# Refining a nanobody against a ChuX/HutX family protein

The target is a ChuX/HutX family heme-like substrate-binding protein from the Burkholderia cepacia complex.

Target sequence: MAALRRDFTTLRTERKLRHRDAAATLGVSEGEALAAFVGEHVVRLDARFVELYEAIPLLGTVMTLTRNEAAVHEKIGQFEKMSHDGQVGLALGSAIDLRIFYGKWASAFAVREASEQGGERKSLQFFDAQGTAITKLY

Starting nanobody: QVQLVESGGGLVQAEGSLRLSCLVSGDVSSIYIIGWYRQAPGKQREFVARIDFWEDINYADSVRGRFTISKDNSKKTLYLQMGSLQPEDTAVYYCRLESGRDYWGQGTQVTVSS

Predicted starting complex, target first:
């Protein structure tokens, strides 16, 4: 953990790699890299994803981001209305409209990072059992 | 099935201290967004302090520097340490948990005499 934290920090600051790219360079999943910082700038949240997403509207305006190797989707707005049926969620709103299938979700973190423009950038980040990012909220 | 129970209120002289507690029980595994509000007679309920997902703390200006909010996730308990109390702090203090639904406690009376 200490060595992983040092190497990851070096890649982020000296080579200016994004979190995802730094994790790939070190041969760990993005989720594993974040888990190394729990207790510092990362808070591990309980794996109660329905409860977590029902609280998301309280954050106001966010950027919801979903990405894989082939595409990135980013949308700024508020989560206005959430409804849930078991492990399936539906976000309906003027800006953000999502169907969410929590069955593949395994971990969640609240993350604080230094912003290049000064201050702090806050996010919630969600990962599957392999530590691959499912979606993030900024 | 979620219940919030405040305790620790009472009568205290000005400049005194009190520590409020809020026990969260029921089908909830962690305390996500949780805080204290208060309502003086004839006034609207007002924000006092909150802890968020990132464990950042926010205080109302009127209590900053005098009150300290904290939580113990293992005990599912929220605390408010109130110092340098003044008569204008007299109110019913409520615990609020924001987890998709708003949960409120029944409140605890704090009375500060001059």
């Amino acid at each position: 953990m200490a060595a992983l934290r040092r190497d990851f920090t070096t890649l982020r600051t000296e080579r200016k790699l994004r979190h995802r790219d730094a994790a790939a360079t070190l041969g760990v999943s993005e989720g594993e890299a974040l888990a190394a910082f729990v207790g510092e700038h990362v808070v591990r949240l309980d794996a109660r994803f329905v409860e977590l997403y029902e609280a998301i509207p309280l954050l106001g305006t966010v950027m919801t981001l979903t990405r894989n190797e082939a595409a990135v989707h980013e949308k700024i707005g508020q989560f206005e209305k959430m409804s849930h049926d078991g492990q399936v969620g539906l976000a309906l709103g003027s800006a953000i409209d999502l169907r969410i299938f929590y069955g593949k979700w395994a971990s969640a973190f609240a993350v604080r990072e230094a912003s290049e423009q000064g201050g702090e950038r806050k996010s919630l980040q969600f990962f599957d059992a392999q530590g691959t990012a499912i979606t993030k909220l900024y | 099935q979620v219940q919030l129970v405040e305790s620790g209120g009472g009568l205290v002289q000005a400049e005194g201290s009190l520590r409020l507690s809020c026990l969260v029980s029921g089908d909830v595994s962690s305390i996500y967004i949780i805080g204290w509000y208060r309502q003086a007679p004839g006034k609207q309920r007002e924000f006092v302090a909150r802890i968020d997902f990132w464990e950042d703390i926010n205080y109302a200006d009127s209590v900053r520097g005098r009150f300290t909010i904290s939580k113990d996730n293992s005990k599912k308990t929220l605390y408010l340490q109130m110092g340098s109390l003044q008569p204008e702090d007299t109110a019913v203090y409520y615990c609020r948990l924001e987890s998709g639904r708003d949960y409120w406690g029944q409140g605890t009376q704090v009375t500060v005499s001059s």

Every structure and outcome here is a prediction, and none has been measured.

## CDR1 beside the target's loop and helix

V28E+S29H+Y32F, numbered sequentially along the nanobody, is expected to be a stronger binder than the starting design. In CDR1, Tyr32 rests against target Leu52, whereas Phe32 also reaches Leu45, Asp46 and Glu51. Losing the hydroxyl may help the ring settle beside the leucines. Binder Glu28 adds a backbone hydrogen bond to target Arg48, and the unchanged Ser30 gains contacts, although His29 only grazes the arginine that Ser29 lay against. No single replacement can take the credit, and all three enter the parent sequence, on which further variants are built.

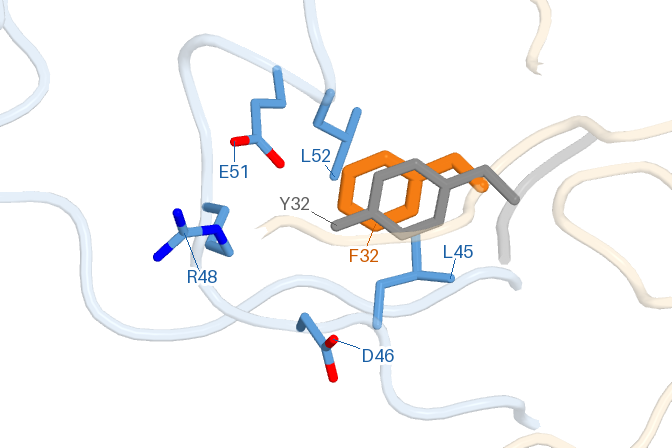
Y32F, with the old side chain gray, the new one orange, and target Leu45, Asp46, Arg48, Glu51 and Leu52 blue. In every panel, a dashed line is a polar contact in that particular model; only those that persist from model to model count as bonds in the text.

With E28I+H29P+F32Y, the modelled interaction is about unchanged. The pose shifts: binder Ile28 has no stable partner, and Tyr32 merely brushes target Leu58. Binder Pro29 now meets target Glu51, and binder Ile31 meets target Leu52 and Ala55, which may offset the losses. The parent sequence stays as it is.

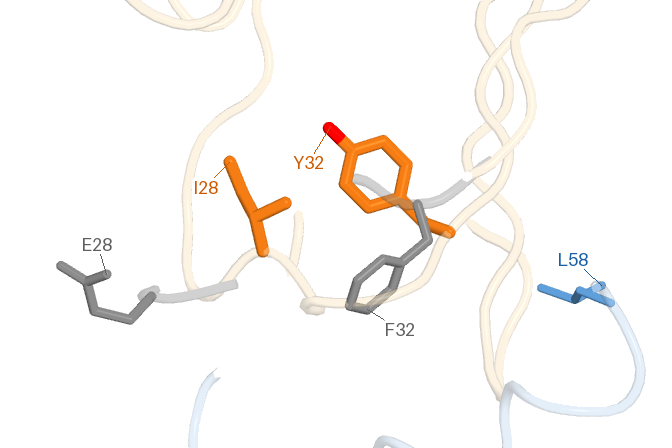
F32Y and E28I with target Leu58, the old binder superposed on the new pose.

## Contacts across the three CDRs

F53L+E98M+S99D makes the modelled interaction much weaker and is set aside. Phe53, in CDR2, sits among target Leu45, Leu52, Ala55, Ile56, Leu59 and Leu124. Its smaller replacement keeps only Leu45, Leu52 and Leu124, suggesting an underfilled hydrophobic patch. In CDR3, Met98 leans on target Leu58, but Asp99 brings negative charge near target Glu51, and binder Gly100 loses its backbone hydrogen bond with target Glu54. Either loop could be responsible.

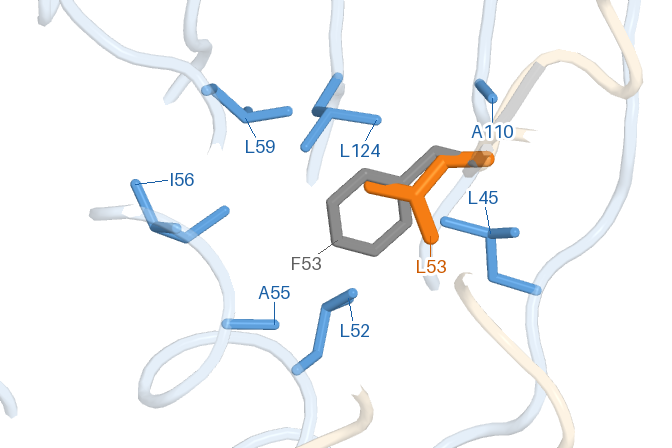
F53L among target Leu45, Leu52, Ala55, Ile56, Leu59 and Leu124.

S30D is expected to be a weaker binder. Ser30, in CDR1, hydrogen-bonds to target Asp46, lies against Arg48 and makes a backbone hydrogen bond to Glu51. Aspartate stays beside Asp46 but loses these interactions. Pairing two carboxylates probably turns a favorable contact into a repulsive one, and serine is retained.

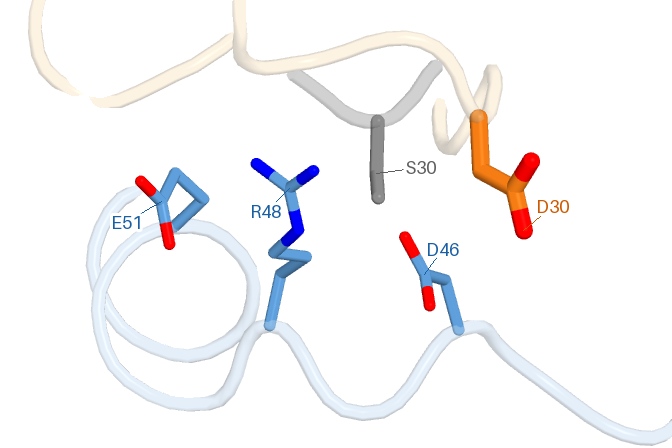
S30D beside target Asp46, Arg48 and Glu51.

For S30T+F53V+D56W, the modelled interaction gets weaker. Binder Thr30 hydrogen-bonds to target Glu51 instead of Asp46, and the short Val53 reaches only target Leu45. In CDR2, Trp56 lies against target Arg112 and Lys122 but cannot reproduce the salt bridges of Asp56. Binder Phe32 picks up target Ala55, Leu59 and Leu124, perhaps partly covering for the missing ring at position 53. None of the replacements is kept.

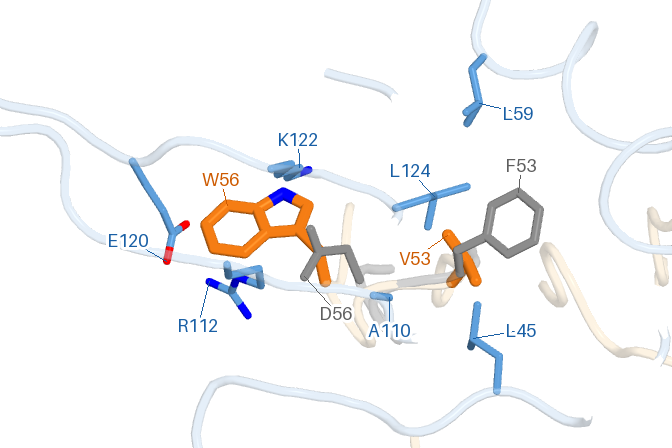
F53V and D56W with target Leu45, Leu59, Arg112, Lys122 and Leu124.

H29N strengthens the modelled interaction and joins the parent sequence. The residue's own contacts do not explain this, since His29 skims target Arg48 and Glu51 and Asn29 skims only Glu51. The gains appear elsewhere: binder Asp27 forms a backbone hydrogen bond to target Arg48, binder Glu28 meets target Glu51, and the nanobody's framework Lys76 forms a salt bridge with target Asp46. Asparagine may act by letting CDR1 sit more favorably.

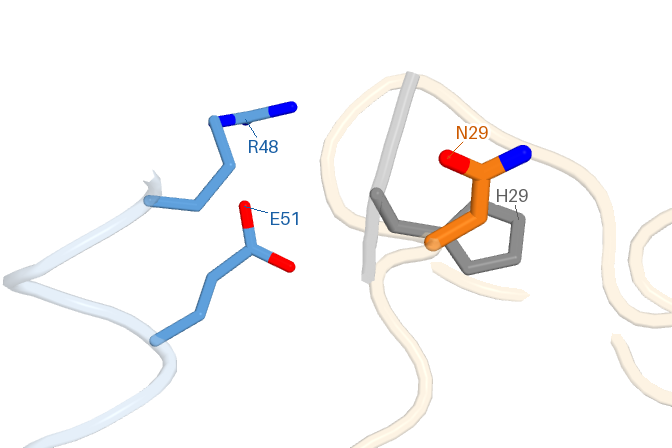
H29N near target Arg48 and Glu51.

## CDR2 against the target's strands and hydrophobic patch

The W54Y variant is expected to be a much weaker binder. Binder Trp54 spans target Leu59 and the strand segments Ala110 to Arg112 and Lys122 to Leu124, hydrogen-bonding to the backbone of Val111 and Ser123. Tyrosine loses those bonds and no longer reaches Leu59 or Val111, and some CDR1 contacts go too. An aromatic ring alone seems insufficient, as the site probably suits the breadth and NH donor of an indole. Tryptophan stays.

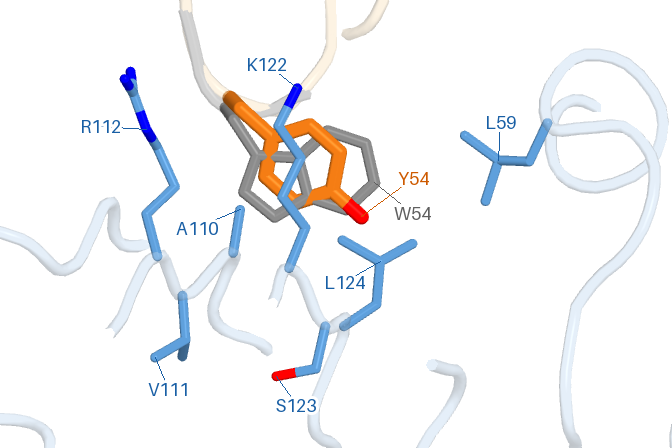
W54Y with target Leu59, Ala110 to Arg112 and Lys122 to Leu124.

With D56K, the modelled interaction becomes far weaker. Binder Asp56 forms salt bridges with target Arg112 and Lys122, both of which would be expected to repel a lysine. The nanobody adopts a different pose, in which Lys56 hydrogen-bonds to the backbone of target Leu59. This isolated replacement points to charge complementarity, and the parent sequence keeps its aspartate.

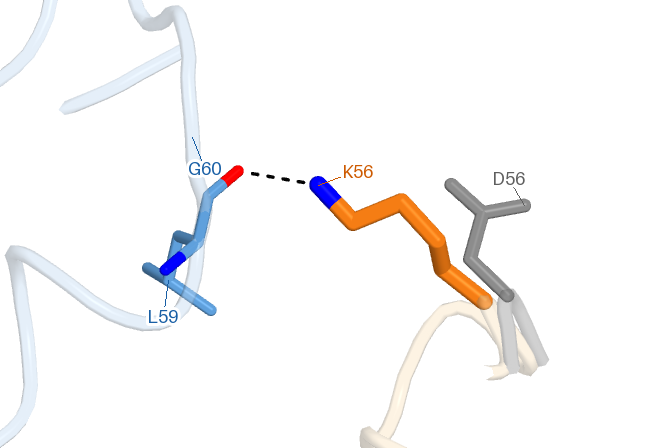
D56K with target Leu59 and Gly60, the old binder superposed on the new pose.

F32I+F53I+S99G is expected to give a much weaker binder and is dropped. In a shifted pose, binder Ile32 still meets target Leu45 and Leu52, but Ile53 leaves the leucine-rich patch for target Val43 and Ala110. Binder Gly99 only grazes the helix where serine rested. Since isoleucine is also hydrophobic, the size and flat shape of the rings may matter, though the three effects cannot be separated.

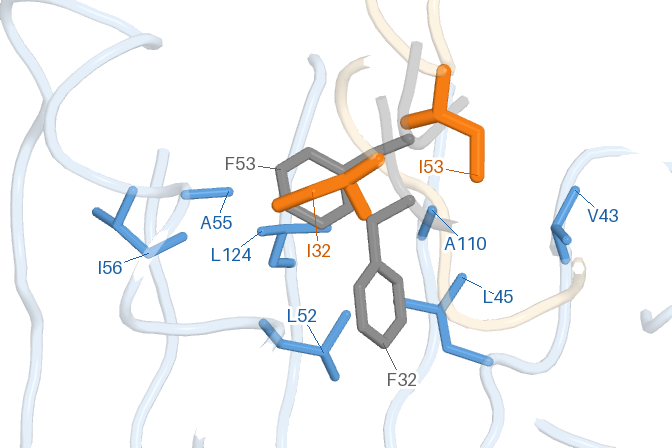
F53I and F32I with target Val43, Leu45, Leu52, Ala55 and Ala110.

F32Y+F53L+D56S greatly weakens the modelled interaction. Binder Tyr32 finds no lasting contact, and Leu53 retains only target Leu124. Binder Ser56 offers a hydrogen bond to target Lys122 in place of the salt bridges. Hydrophobic burial and charge pairing both appear to suffer, and the parent sequence stands.

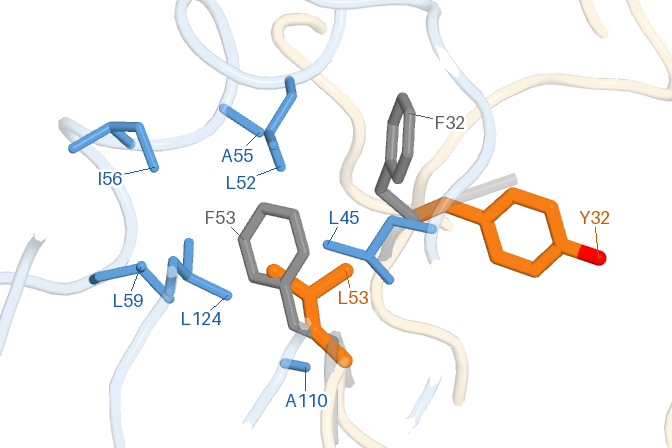
F53L and F32Y with target Leu45, Leu52, Ile56, Leu59 and Leu124.

## Around target Asp46 and the helix

The modelled interaction of E28Y+S30A+I33W is much weaker than that of the parent sequence, which is retained. Binder Tyr28 keeps the contact with target Glu51, but Ala30 has no hydroxyl to offer target Asp46. Also in CDR1, Trp33 meets target Leu59 where Ile33 met Leu58. Its bulk may disturb binder Phe53, which loses target Leu45 and Ile56. The salt bridge from binder Lys76 disappears as well.

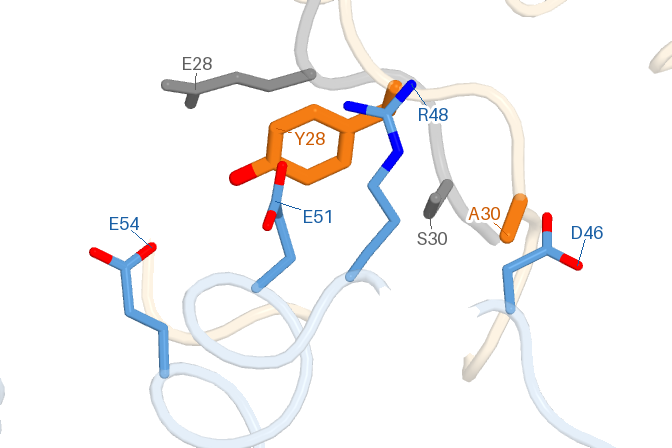
S30A and E28Y beside target Asp46, Arg48, Glu51 and Glu54.

N29G is expected to be a weaker binder, so asparagine remains. Both residues make only glancing contact with target Glu51, but with glycine the salt bridge between binder Lys76 and target Asp46 is lost. This again suggests that position 29 acts indirectly, with glycine perhaps making the loop too flexible.

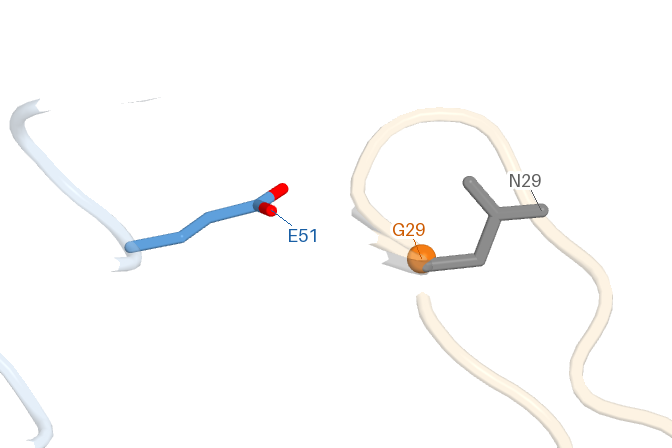
N29G near target Glu51.

With E28Q+S30Q+F53W, the modelled interaction gets far weaker. Although larger than phenylalanine, binder Trp53 loses target Leu45, Leu52 and Leu59, which suggests that fit matters more than bulk. Binder Gln30 hydrogen-bonds to the backbone of target Asp46, Gln28 gives up target Glu51, and binder Phe32 and Ile33 both lose contacts. The cause may be shared, and the variant is discarded.

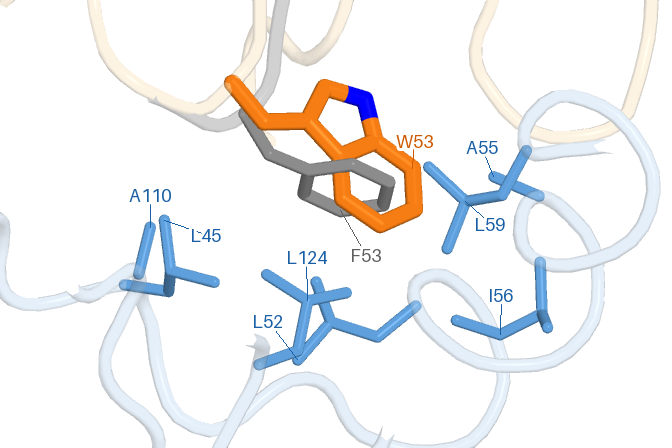
F53W among target Leu45, Leu52, Ala55, Ile56, Leu59 and Leu124.

E28I+S30D+D56S is expected to be a far weaker binder and is not carried forward. Binder Ile28 only brushes target Arg48 and Glu51. Binder Asp30 finds backbone hydrogen bonds with target Asp46, but Ser56 again trades the salt bridges for a hydrogen bond to target Lys122. Nearby, binder Phe53 and Trp54 lose interactions, so Asp56 may also help hold CDR2 in position.

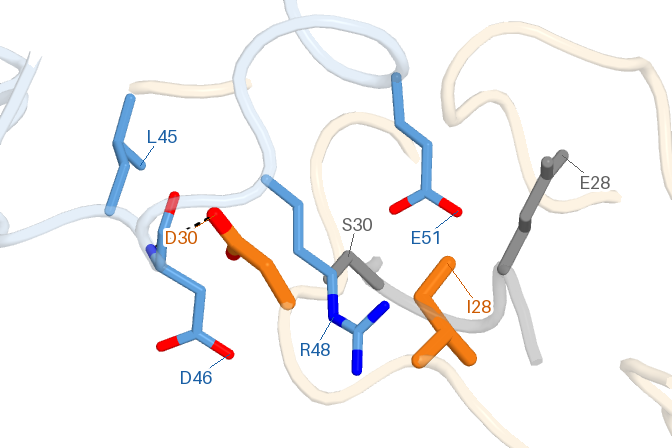
S30D and E28I with target Leu45, Asp46, Arg48 and Glu51.

S99Y weakens the modelled interaction. Ser99, in CDR3, fits against target Glu54 and Ala55, whereas tyrosine lies against Glu51 instead. The ring may be too large for the serine's place on the helix, and a new contact between binder Phe32 and target Arg48 does not appear to compensate. Serine is kept.

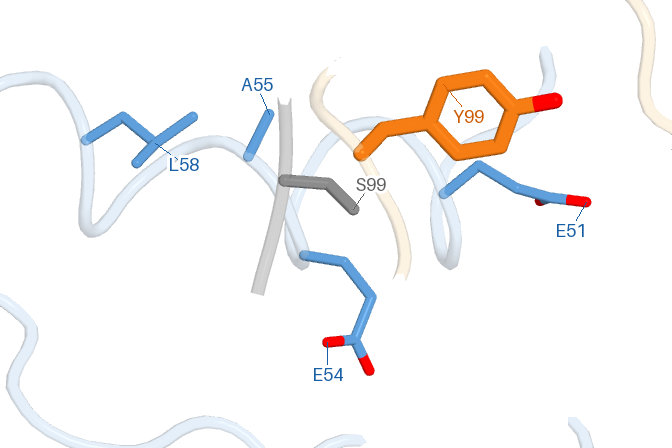
S99Y beside target Glu51, Glu54, Ala55 and Leu58.

## The interface as a whole

The best design carries V28E+S29N+Y32F relative to the starting nanobody and is expected to be a much stronger binder, with a confidently predicted interface.

Final sequence: QVQLVESGGGLVQAEGSLRLSCLVSGDENSIFIIGWYRQAPGKQREFVARIDFWEDINYADSVRGRFTISKDNSKKTLYLQMGSLQPEDTAVYYCRLESGRDYWGQGTQVTVSS

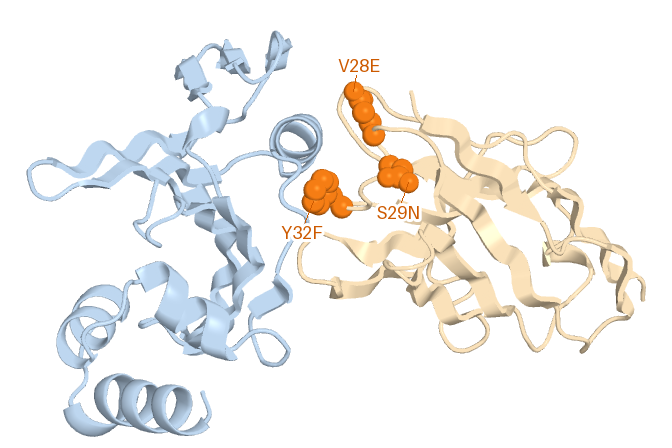
The final complex, with the target pale blue, the binder pale orange and the side chains changed by V28E+S29N+Y32F as orange spheres.

The predictions favor a binder whose CDR2 places Phe53 in the target's leucine-rich patch, Trp54 along its strands and an acidic Asp56 against its Arg112 and Lys122. In CDR1, they favor a small hydroxyl donor at position 30 for target Asp46, asparagine at 29, and Phe32 beside target Leu45 and Leu52, although a rearranged loop with Tyr32 fares about as well in one comparison. In CDR3, the small Ser99 suits the target's helix.

They argue against positive charge at binder position 56, negative charge at 30, glycine at 29 and tyrosine at 54 or 99. Both smaller and larger side chains at position 53 are also disfavored, though that evidence comes entirely from combined replacements.